# Antibody substitutions against an HTH cro/C1-type domain-containing protein

The target was an HTH cro/C1-type domain-containing protein.

Target sequence: MSRTQPEDEDAGHRVRCHLDRLLAARGMTLVELSQRAGVSVVNLSVLKNDRARAVRFSTLTAVCDALGCQPGELLSVDPV

Starting antibody Fv, numbered sequentially along each chain: VH: QVQLQESGPGLVKPSQTLSLSCTVSGGSISDPYIFWSWIRQYPGKGLEWIGYINADGIAVYNPSLKSRITISQHTSENQFSLKLNSVTVADTAVYYCARLVTGSEDDAYFDIWGQGTMVTVSS VL: QSVLTQPPSASGSPGQSVTISCTGTSSDTRFLDFVSWYQHHPGKAPKLIISEANKRPSGVPDRFSGSKSGNTASLTVSGLQAEDEAEYYCSSFGKGGLYVFGGGTKLTVL

This is the structural model for those sequences.
Amino acid sequence: MSRTQPEDEDAGHRVRCHLDRLLAARGMTLVELSQRAGVSVVNLSVLKNDRARAVRFSTLTAVCDALGCQPGELLSVDPV
Amino acid sequence: QVQLQESGPGLVKPSQTLSLSCTVSGGSISDPYIFWSWIRQYPGKGLEWIGYINADGIAVYNPSLKSRITISQHTSENQFSLKLNSVTVADTAVYYCARLVTGSEDDAYFDIWGQGTMVTVSS
Amino acid sequence: QSVLTQPPSASGSPGQSVTISCTGTSSDTRFLDFVSWYQHHPGKAPKLIISEANKRPSGVPDRFSGSKSGNTASLTVSGLQAEDEAEYYCSSFGKGGLYVFGGGTKLTVL
């Protein structure tokens, strides 16, 4: 018996996504990022809200290219 | 347990607007990382995706229907709705609401469906 | 219109295996990693039976399996039973976050 996945995803990591800040600084919407990066708004919403448990390097590359940023600007690890 | 239930009129006249609601129980529609979708099936034909929306109001619509569709959230009632304008007999279908979720690998699929509601467009 | 092509029908006798194909017409091969399969008995809600090309949700019998090769995803139903008679749809995300269903395959158990 599996758990209900979306509501029960364990936040067992301290990785945080900074899409909100990066989008605001560029005057870009999540929909516009989706179109430029070729990544669905569904997956971007999961990433933006710190619900992603994994991100493929191809996705990371596409998002960073569309934003004009480096991975370290997009993602950080909260201190303990 | 999350459950979905469609509601609305079973009969709509041509040129009118079809309005349906989907009530979500056992979960909240306020989480912006979860999307809520409408899908339909004309009798004897396949499934057709209509559109989806999230709590931030981000909506994506099937391009073939985009000019006639509005999907909206009604957070106080834990519901989302479909309006389809200017209906014809071709819009006669069973209408389903469904939850769109991601897997662990940037995937998306409909893991929970309502039972469906039949809508007939007829004079 | 669908960018995922399925045969309109398939059939098999009880105990046999049947494979249903789902062929993409998009140049973007990424969608093949995200193919899902739904079983639909008329009068009931569609049911997810395969996600991520080959993953079976809890409660789906292991005689249902998914695979992909080249531009084609496949659903295989082994040990065919009468209750497997249904419509089967493949689906995937398209470019821009558009969701696409295949045209559907009516599986008949002889």

All structures and changes in binding were computed, and none was confirmed by measurement.

## Heavy-chain D106S and D107E

With these CDR-H3 substitutions, predicted binding was essentially unchanged from the starting design. Ser106 kept the backbone hydrogen bond to target Asn43 but lost the aspartate's bond to target Thr59, while the longer Glu107 gained one to Asn43. The exchanges may have cancelled out, and neither substitution was kept.

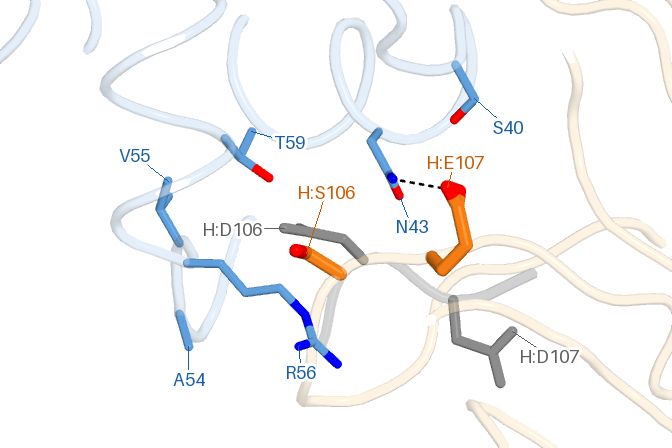
Heavy-chain D106S and D107E near target Asn43 and Thr59, with old side chains gray, new ones orange and target residues blue. Only one of the repeated predictions is pictured each time, with dashes for its possible hydrogen bonds; some don't hold up in repeat predictions, and the text doesn't count them.

## Heavy-chain I58V and E105S

This candidate was modelled as roughly on par with the starting design, which remained in place. In CDR-H2, the shorter Val58 held target Val41 but no longer reached target Leu30. As the pose shifted, Ser105 packed on target Ala54, replacing a backbone hydrogen bond to target Arg56.

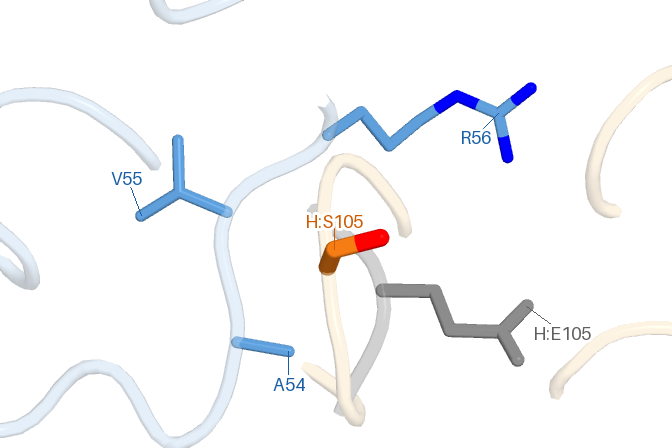
Heavy-chain E105S beside target Ala54, Val55 and Arg56.

## Heavy-chain Y109L and light-chain F93I

Together these substitutions made a binder predicted to be superior to the starting design, and both were carried forward. In CDR-L3, Phe93 had packed on target Ser40 and Val42, whereas Ile93 retained only Ser40. Heavy-chain position 109 made no steady contact before or after, so the contacts did not explain the gain.

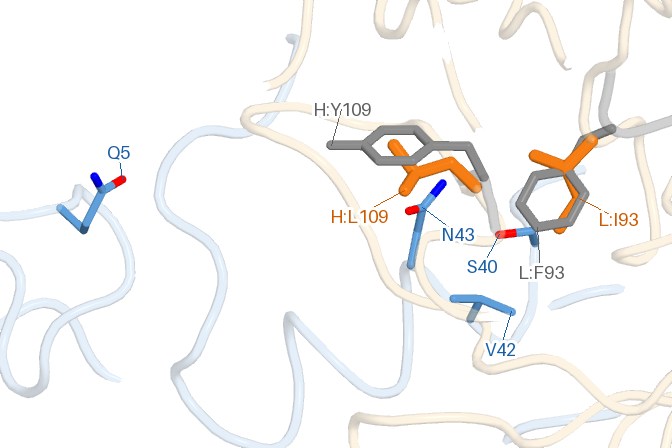
Light-chain F93I and heavy-chain Y109L, with target Ser40, Val42 and Asn43.

## Heavy-chain P32Y, I58V and G103Q

After these substitutions, predicted affinity was far lower than in the best design so far. Tyr32 kept a backbone hydrogen bond to target Ser45 and added packing on target Asn49, while Gln103 found no steady partner. In a shifted pose, Val58 only grazed target Leu30 and Val41. Since I58V had been tolerated earlier, it could not simply be blamed.

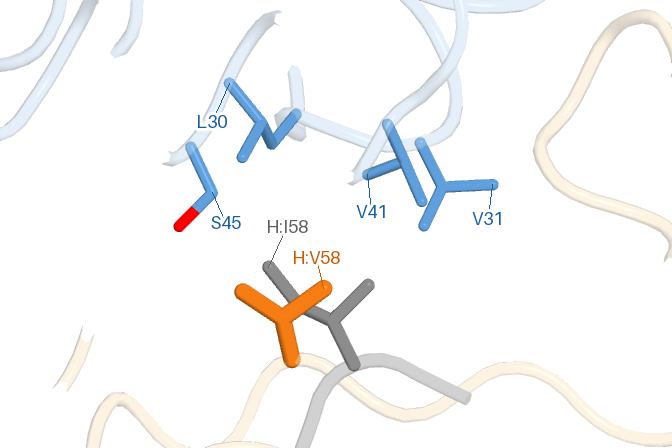
Heavy-chain I58V near target Leu30, Val31 and Val41.

## Heavy-chain T102P and light-chain G97R

Computed binding weakened sharply with this pair. Pro102 extended the threonine's packing on target Val46 to Val42, and Arg97, like the glycine, scarcely met the target. Light-chain Asp33 and Lys95 lost their packing on target Arg56 and Gly38, respectively. Adding a proline or removing a glycine restricts the backbone, which may have strained these loops.

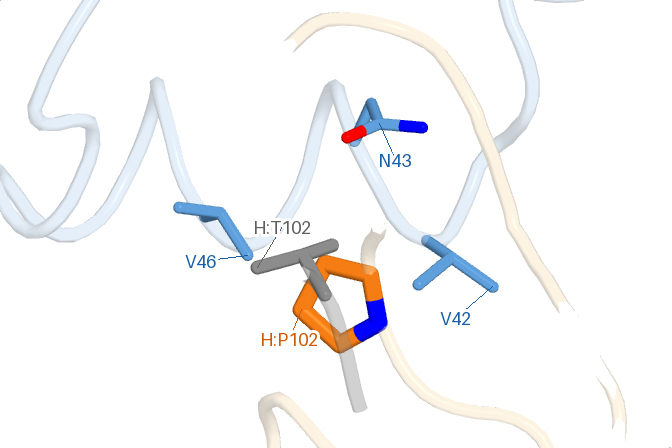
Heavy-chain T102P beside target Val42, Asn43 and Val46.

## Heavy-chain L100M and light-chain I93L

This candidate was expected to bind much more loosely than the best design so far. Leu100 had packed on target Val42, which Met100 only brushed, and light-chain position 93 moved from target Ser40 to Val42. The pose shifted and heavy-chain Asp106 lost its bond to target Thr59, suggesting that shape mattered even among similar hydrophobic residues.

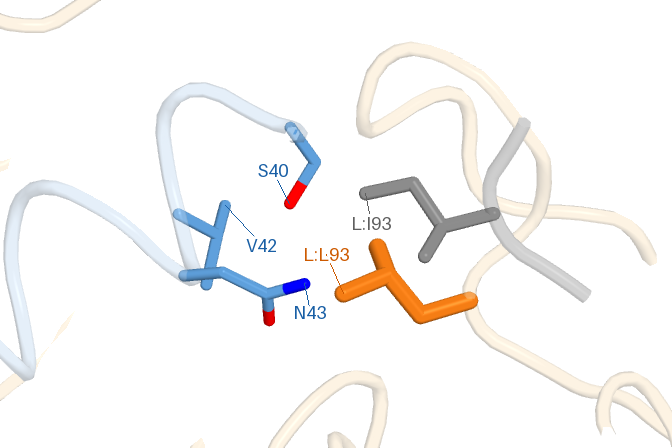
Light-chain I93L near target Ser40, Val42 and Asn43.

## Heavy-chain G103N and S104A

These substitutions made the modelled binder inferior to the best design so far. Asn103 made only glancing contacts, while Ala104 packed on target Asn43 and Val46, which the serine had not. Light-chain packing on target Arg56 and Gly38 again disappeared, perhaps outweighing that gain.

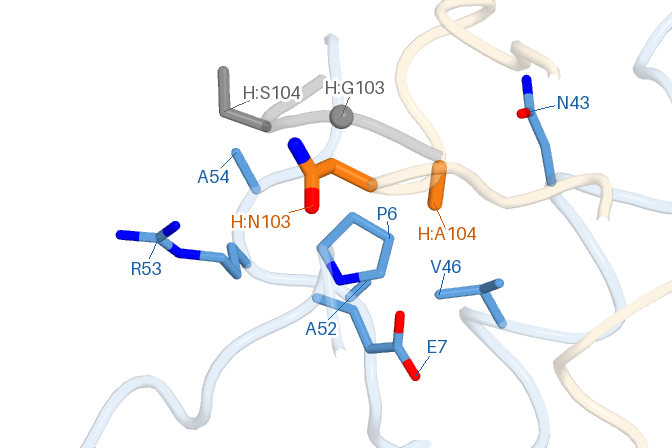
Heavy-chain G103N and S104A near target Asn43, Val46 and Arg53, with the old binder laid onto the new pose.

## Heavy-chain T102Q and D106H, light-chain F34K

After these substitutions, predicted affinity was about the same, and none was retained. In a shifted pose, Gln102 added a hydrogen bond to target Asn43, and His106 traded target Thr59 for bonds to Asn43 and Arg56. Lys34 lost the phenylalanine's packing on target Arg56, an unfavorable neighbor for another positive charge, possibly offsetting the new bonds.

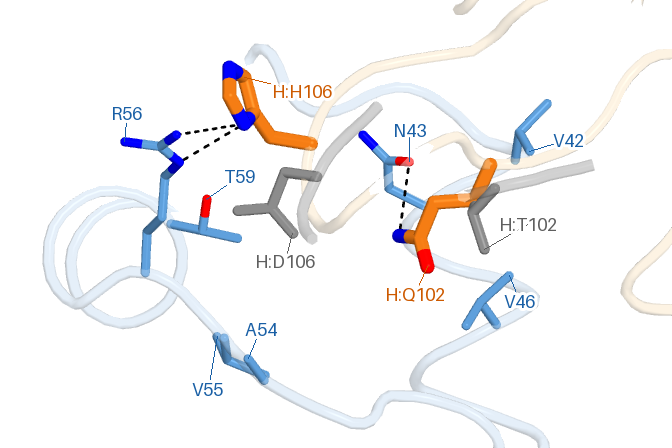
Heavy-chain D106H and T102Q with target Asn43, Val46, Arg56 and Thr59.

## Heavy-chain D106Y, light-chain I93E and K95R

Predicted binding improved, and this candidate became the best design so far. As the pose shifted, Tyr106 left target Thr59 to pack on Val46, Ala52 and Ala54 and hydrogen-bond to the Arg53 backbone. Glu93 kept its packing on target Ser40 and bonded to the Val41 backbone. Arg95 added bonds to the backbones of target Gln35 and Arg36, where a helix ends.

Carboxylates suit exposed backbone amides, and arginine suits the free carbonyls at a helix end. All three substitutions were therefore plausible contributors, though none was tested alone.

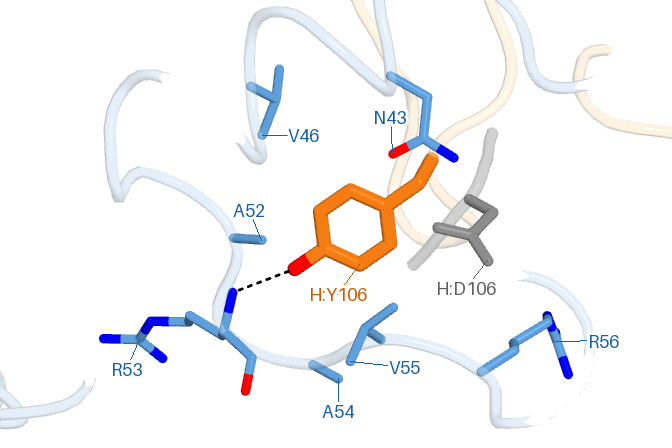
Heavy-chain D106Y among target Val46, Ala52, Arg53 and Ala54.

## Light-chain R95V and G96T

This candidate was predicted to bind more loosely than the best design so far. Val95 still packed on target Gly38 but could not replace the arginine's hydrogen bonds. Thr96 packed on target Gln35, while positions 96 and 97 both lost backbone bonds to target Ser34. Packing was apparently a poor exchange for this polar network.

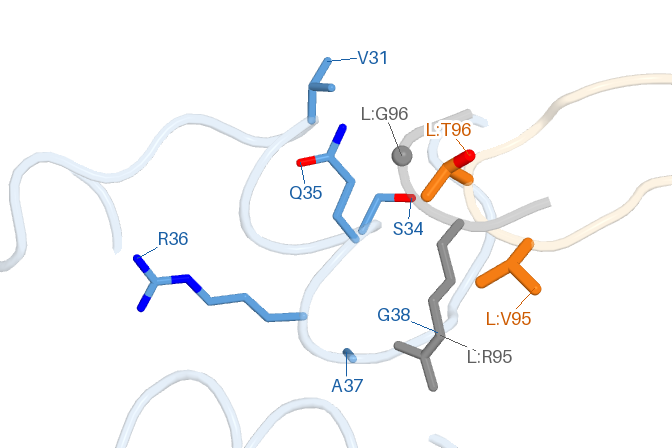
Light-chain R95V and G96T beside target Ser34, Gln35, Arg36 and Gly38.

## Heavy-chain F35D and I58Y

This pair left the binder far inferior in the predictions, with no reliable pose. In CDR-H1, Phe35 had covered target Val41, Val42 and Ser45, and Ile58 had packed on target Leu30. A charge on that largely hydrophobic patch or extra bulk beside Leu30 could each have been responsible.

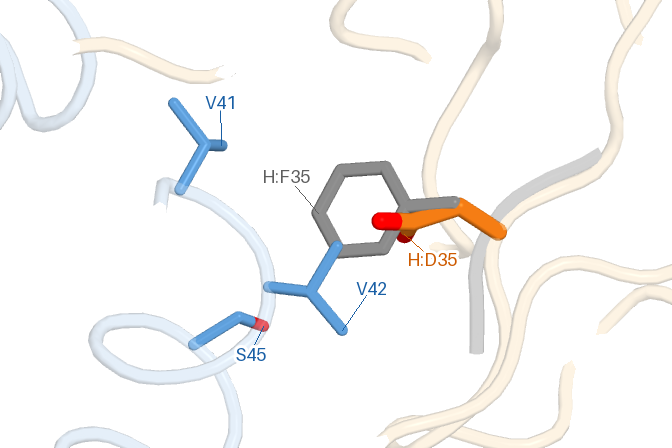
Heavy-chain F35D near target Val41, Val42 and Ser45, with the variant laid onto the earlier design's pose.

## Heavy-chain Y33M and light-chain G96A

After these substitutions, computed affinity was much lower. Met33 preserved packing on target Val46 and Arg51 but lacked the tyrosine's hydrogen bond to Arg51. Ala96 packed on target Gln35 instead of bonding to Ser34, and light-chain Arg95 lost its bond to the target Arg36 backbone. Even a methyl group may have disturbed this loop.

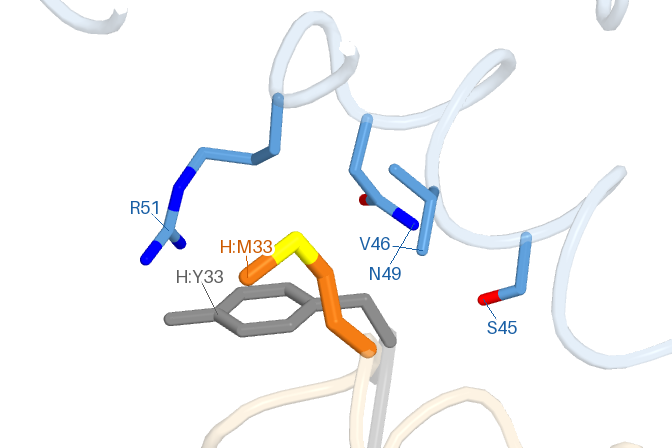
Heavy-chain Y33M beside target Val46, Asn49 and Arg51.

## Heavy-chain I58Y and light-chain G96D

Predicted binding weakened greatly, and the candidate could not be placed with confidence. The replaced Ile58 and Gly96 had engaged target Leu30 and Ser34, respectively. Both candidates containing Tyr58 lacked a reliable pose, hinting that the ring was too large, although each carried a second disruptive possibility.

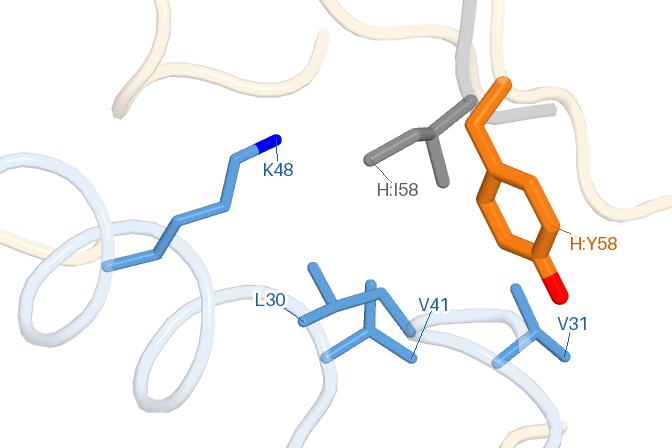
Heavy-chain I58Y near target Leu30, Val31 and Val41, with the variant laid onto the earlier design's pose.

## Heavy-chain S104E and D107G

This candidate was modelled as binding more tightly and became the best design so far. Neither original residue had made steady contact. Glu104 only skimmed target Arg53, but Gly107 formed a backbone hydrogen bond to target Asn43. In the shifted pose, heavy-chain Thr102 also bonded to Asn43, and Tyr106 moved from target Val46 and Ala52 toward Val39. Glycine's flexibility may have allowed CDR-H3 to resettle.

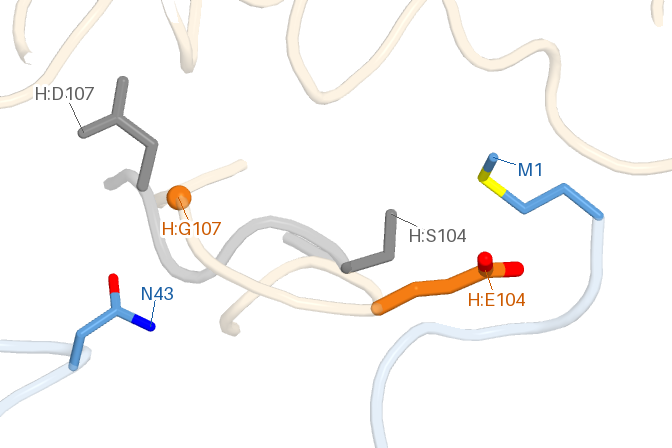
Heavy-chain D107G and S104E, with target Met1 and Asn43.

## Heavy-chain S28T and I58L, light-chain G96P

These substitutions yielded a binder predicted to be inferior to the best design so far. Position 28 remained without steady contact, and Leu58 broadened packing from target Leu30 to Val31 and Val41. Pro96 packed on target Gly38 and Val39 but gave up the bond to Ser34. The pose shifted, also costing heavy-chain hydrogen bonds to target Ser45 and Asn43, which the added packing apparently could not repay.

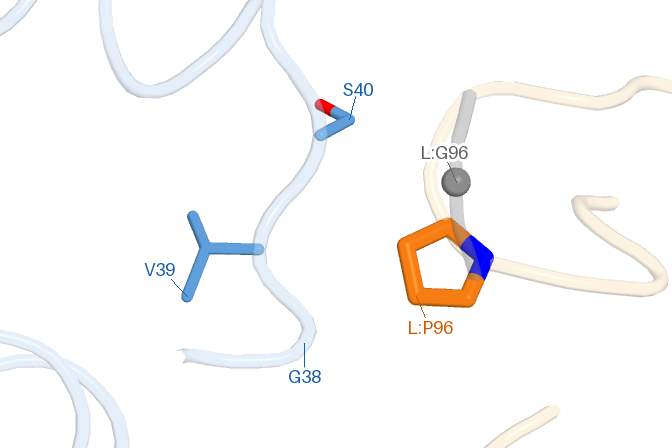
Light-chain G96P near target Gly38, Val39 and Ser40, with the old binder laid onto the new pose.

## Light-chain K55L and R56D

After these CDR-L2 substitutions, predicted affinity was lower. Neither position made steady contact before or after, yet heavy-chain Tyr106 lost its hold on target Val39 and Ser40. The effect was presumably indirect, perhaps arising from the altered charge.

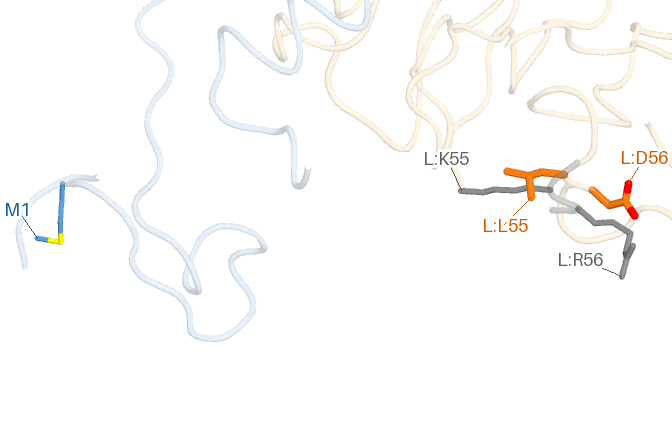
Light-chain K55L and R56D, with target Met1.

## The resulting design and the target's preferences

The best design overall carried heavy-chain S104E, D106Y, D107G and Y109L with light-chain F93E and K95R. It was predicted to bind far better than the starting design, with a confidently modelled interface.

Final sequences: VH: QVQLQESGPGLVKPSQTLSLSCTVSGGSISDPYIFWSWIRQYPGKGLEWIGYINADGIAVYNPSLKSRITISQHTSENQFSLKLNSVTVADTAVYYCARLVTGEEYGALFDIWGQGTMVTVSS VL: QSVLTQPPSASGSPGQSVTISCTGTSSDTRFLDFVSWYQHHPGKAPKLIISEANKRPSGVPDRFSGSKSGNTASLTVSGLQAEDEAEYYCSSEGRGGLYVFGGGTKLTVL

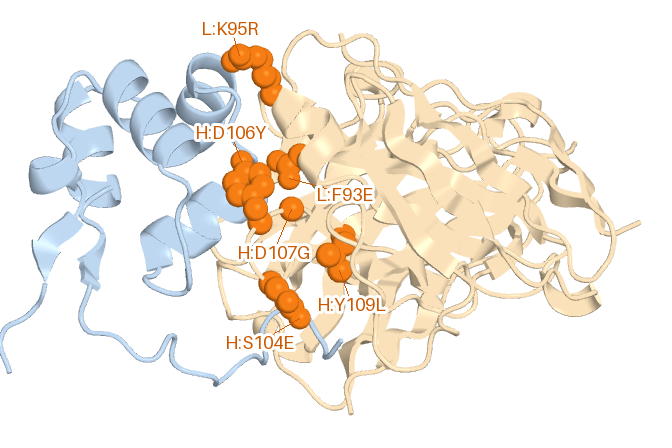
The final complex, with the target pale blue, the binder pale orange and side chains differing from the start as orange spheres.

The predictions favored hydrophobic cover for the target's helical face. Heavy-chain Phe35, Tyr52, Leu100 and Ala108 covered target Val41 and Val42, Tyr33 lay on Val46 and Arg51, and the aliphatic Ile58 met Leu30. In CDR-H3, they favored an aromatic Tyr106 against target Val39 and Ser40, with the polar Thr102 and flexible Gly107 bonding to Asn43.

Around this core, the favored design paired acidic residues with the target's positive charges: heavy-chain Asp56 with Lys48, and heavy-chain Glu105 and light-chain Asp33 with Arg56. CDR-L3 supplied hydrogen bonds, from Glu93 to target Ser40 and Val41, from Arg95 to the Gln35 and Arg36 backbones, and from Gly96 and Gly97 to Ser34.

The predictions argued against replacing those light-chain glycines or heavy-chain Gly103, placing a charge at heavy-chain position 35 or a large ring at 58, and trading CDR-L3 hydrogen bonds for packing. Because substitutions were always made in groups, these preferences remained inferences about individual positions.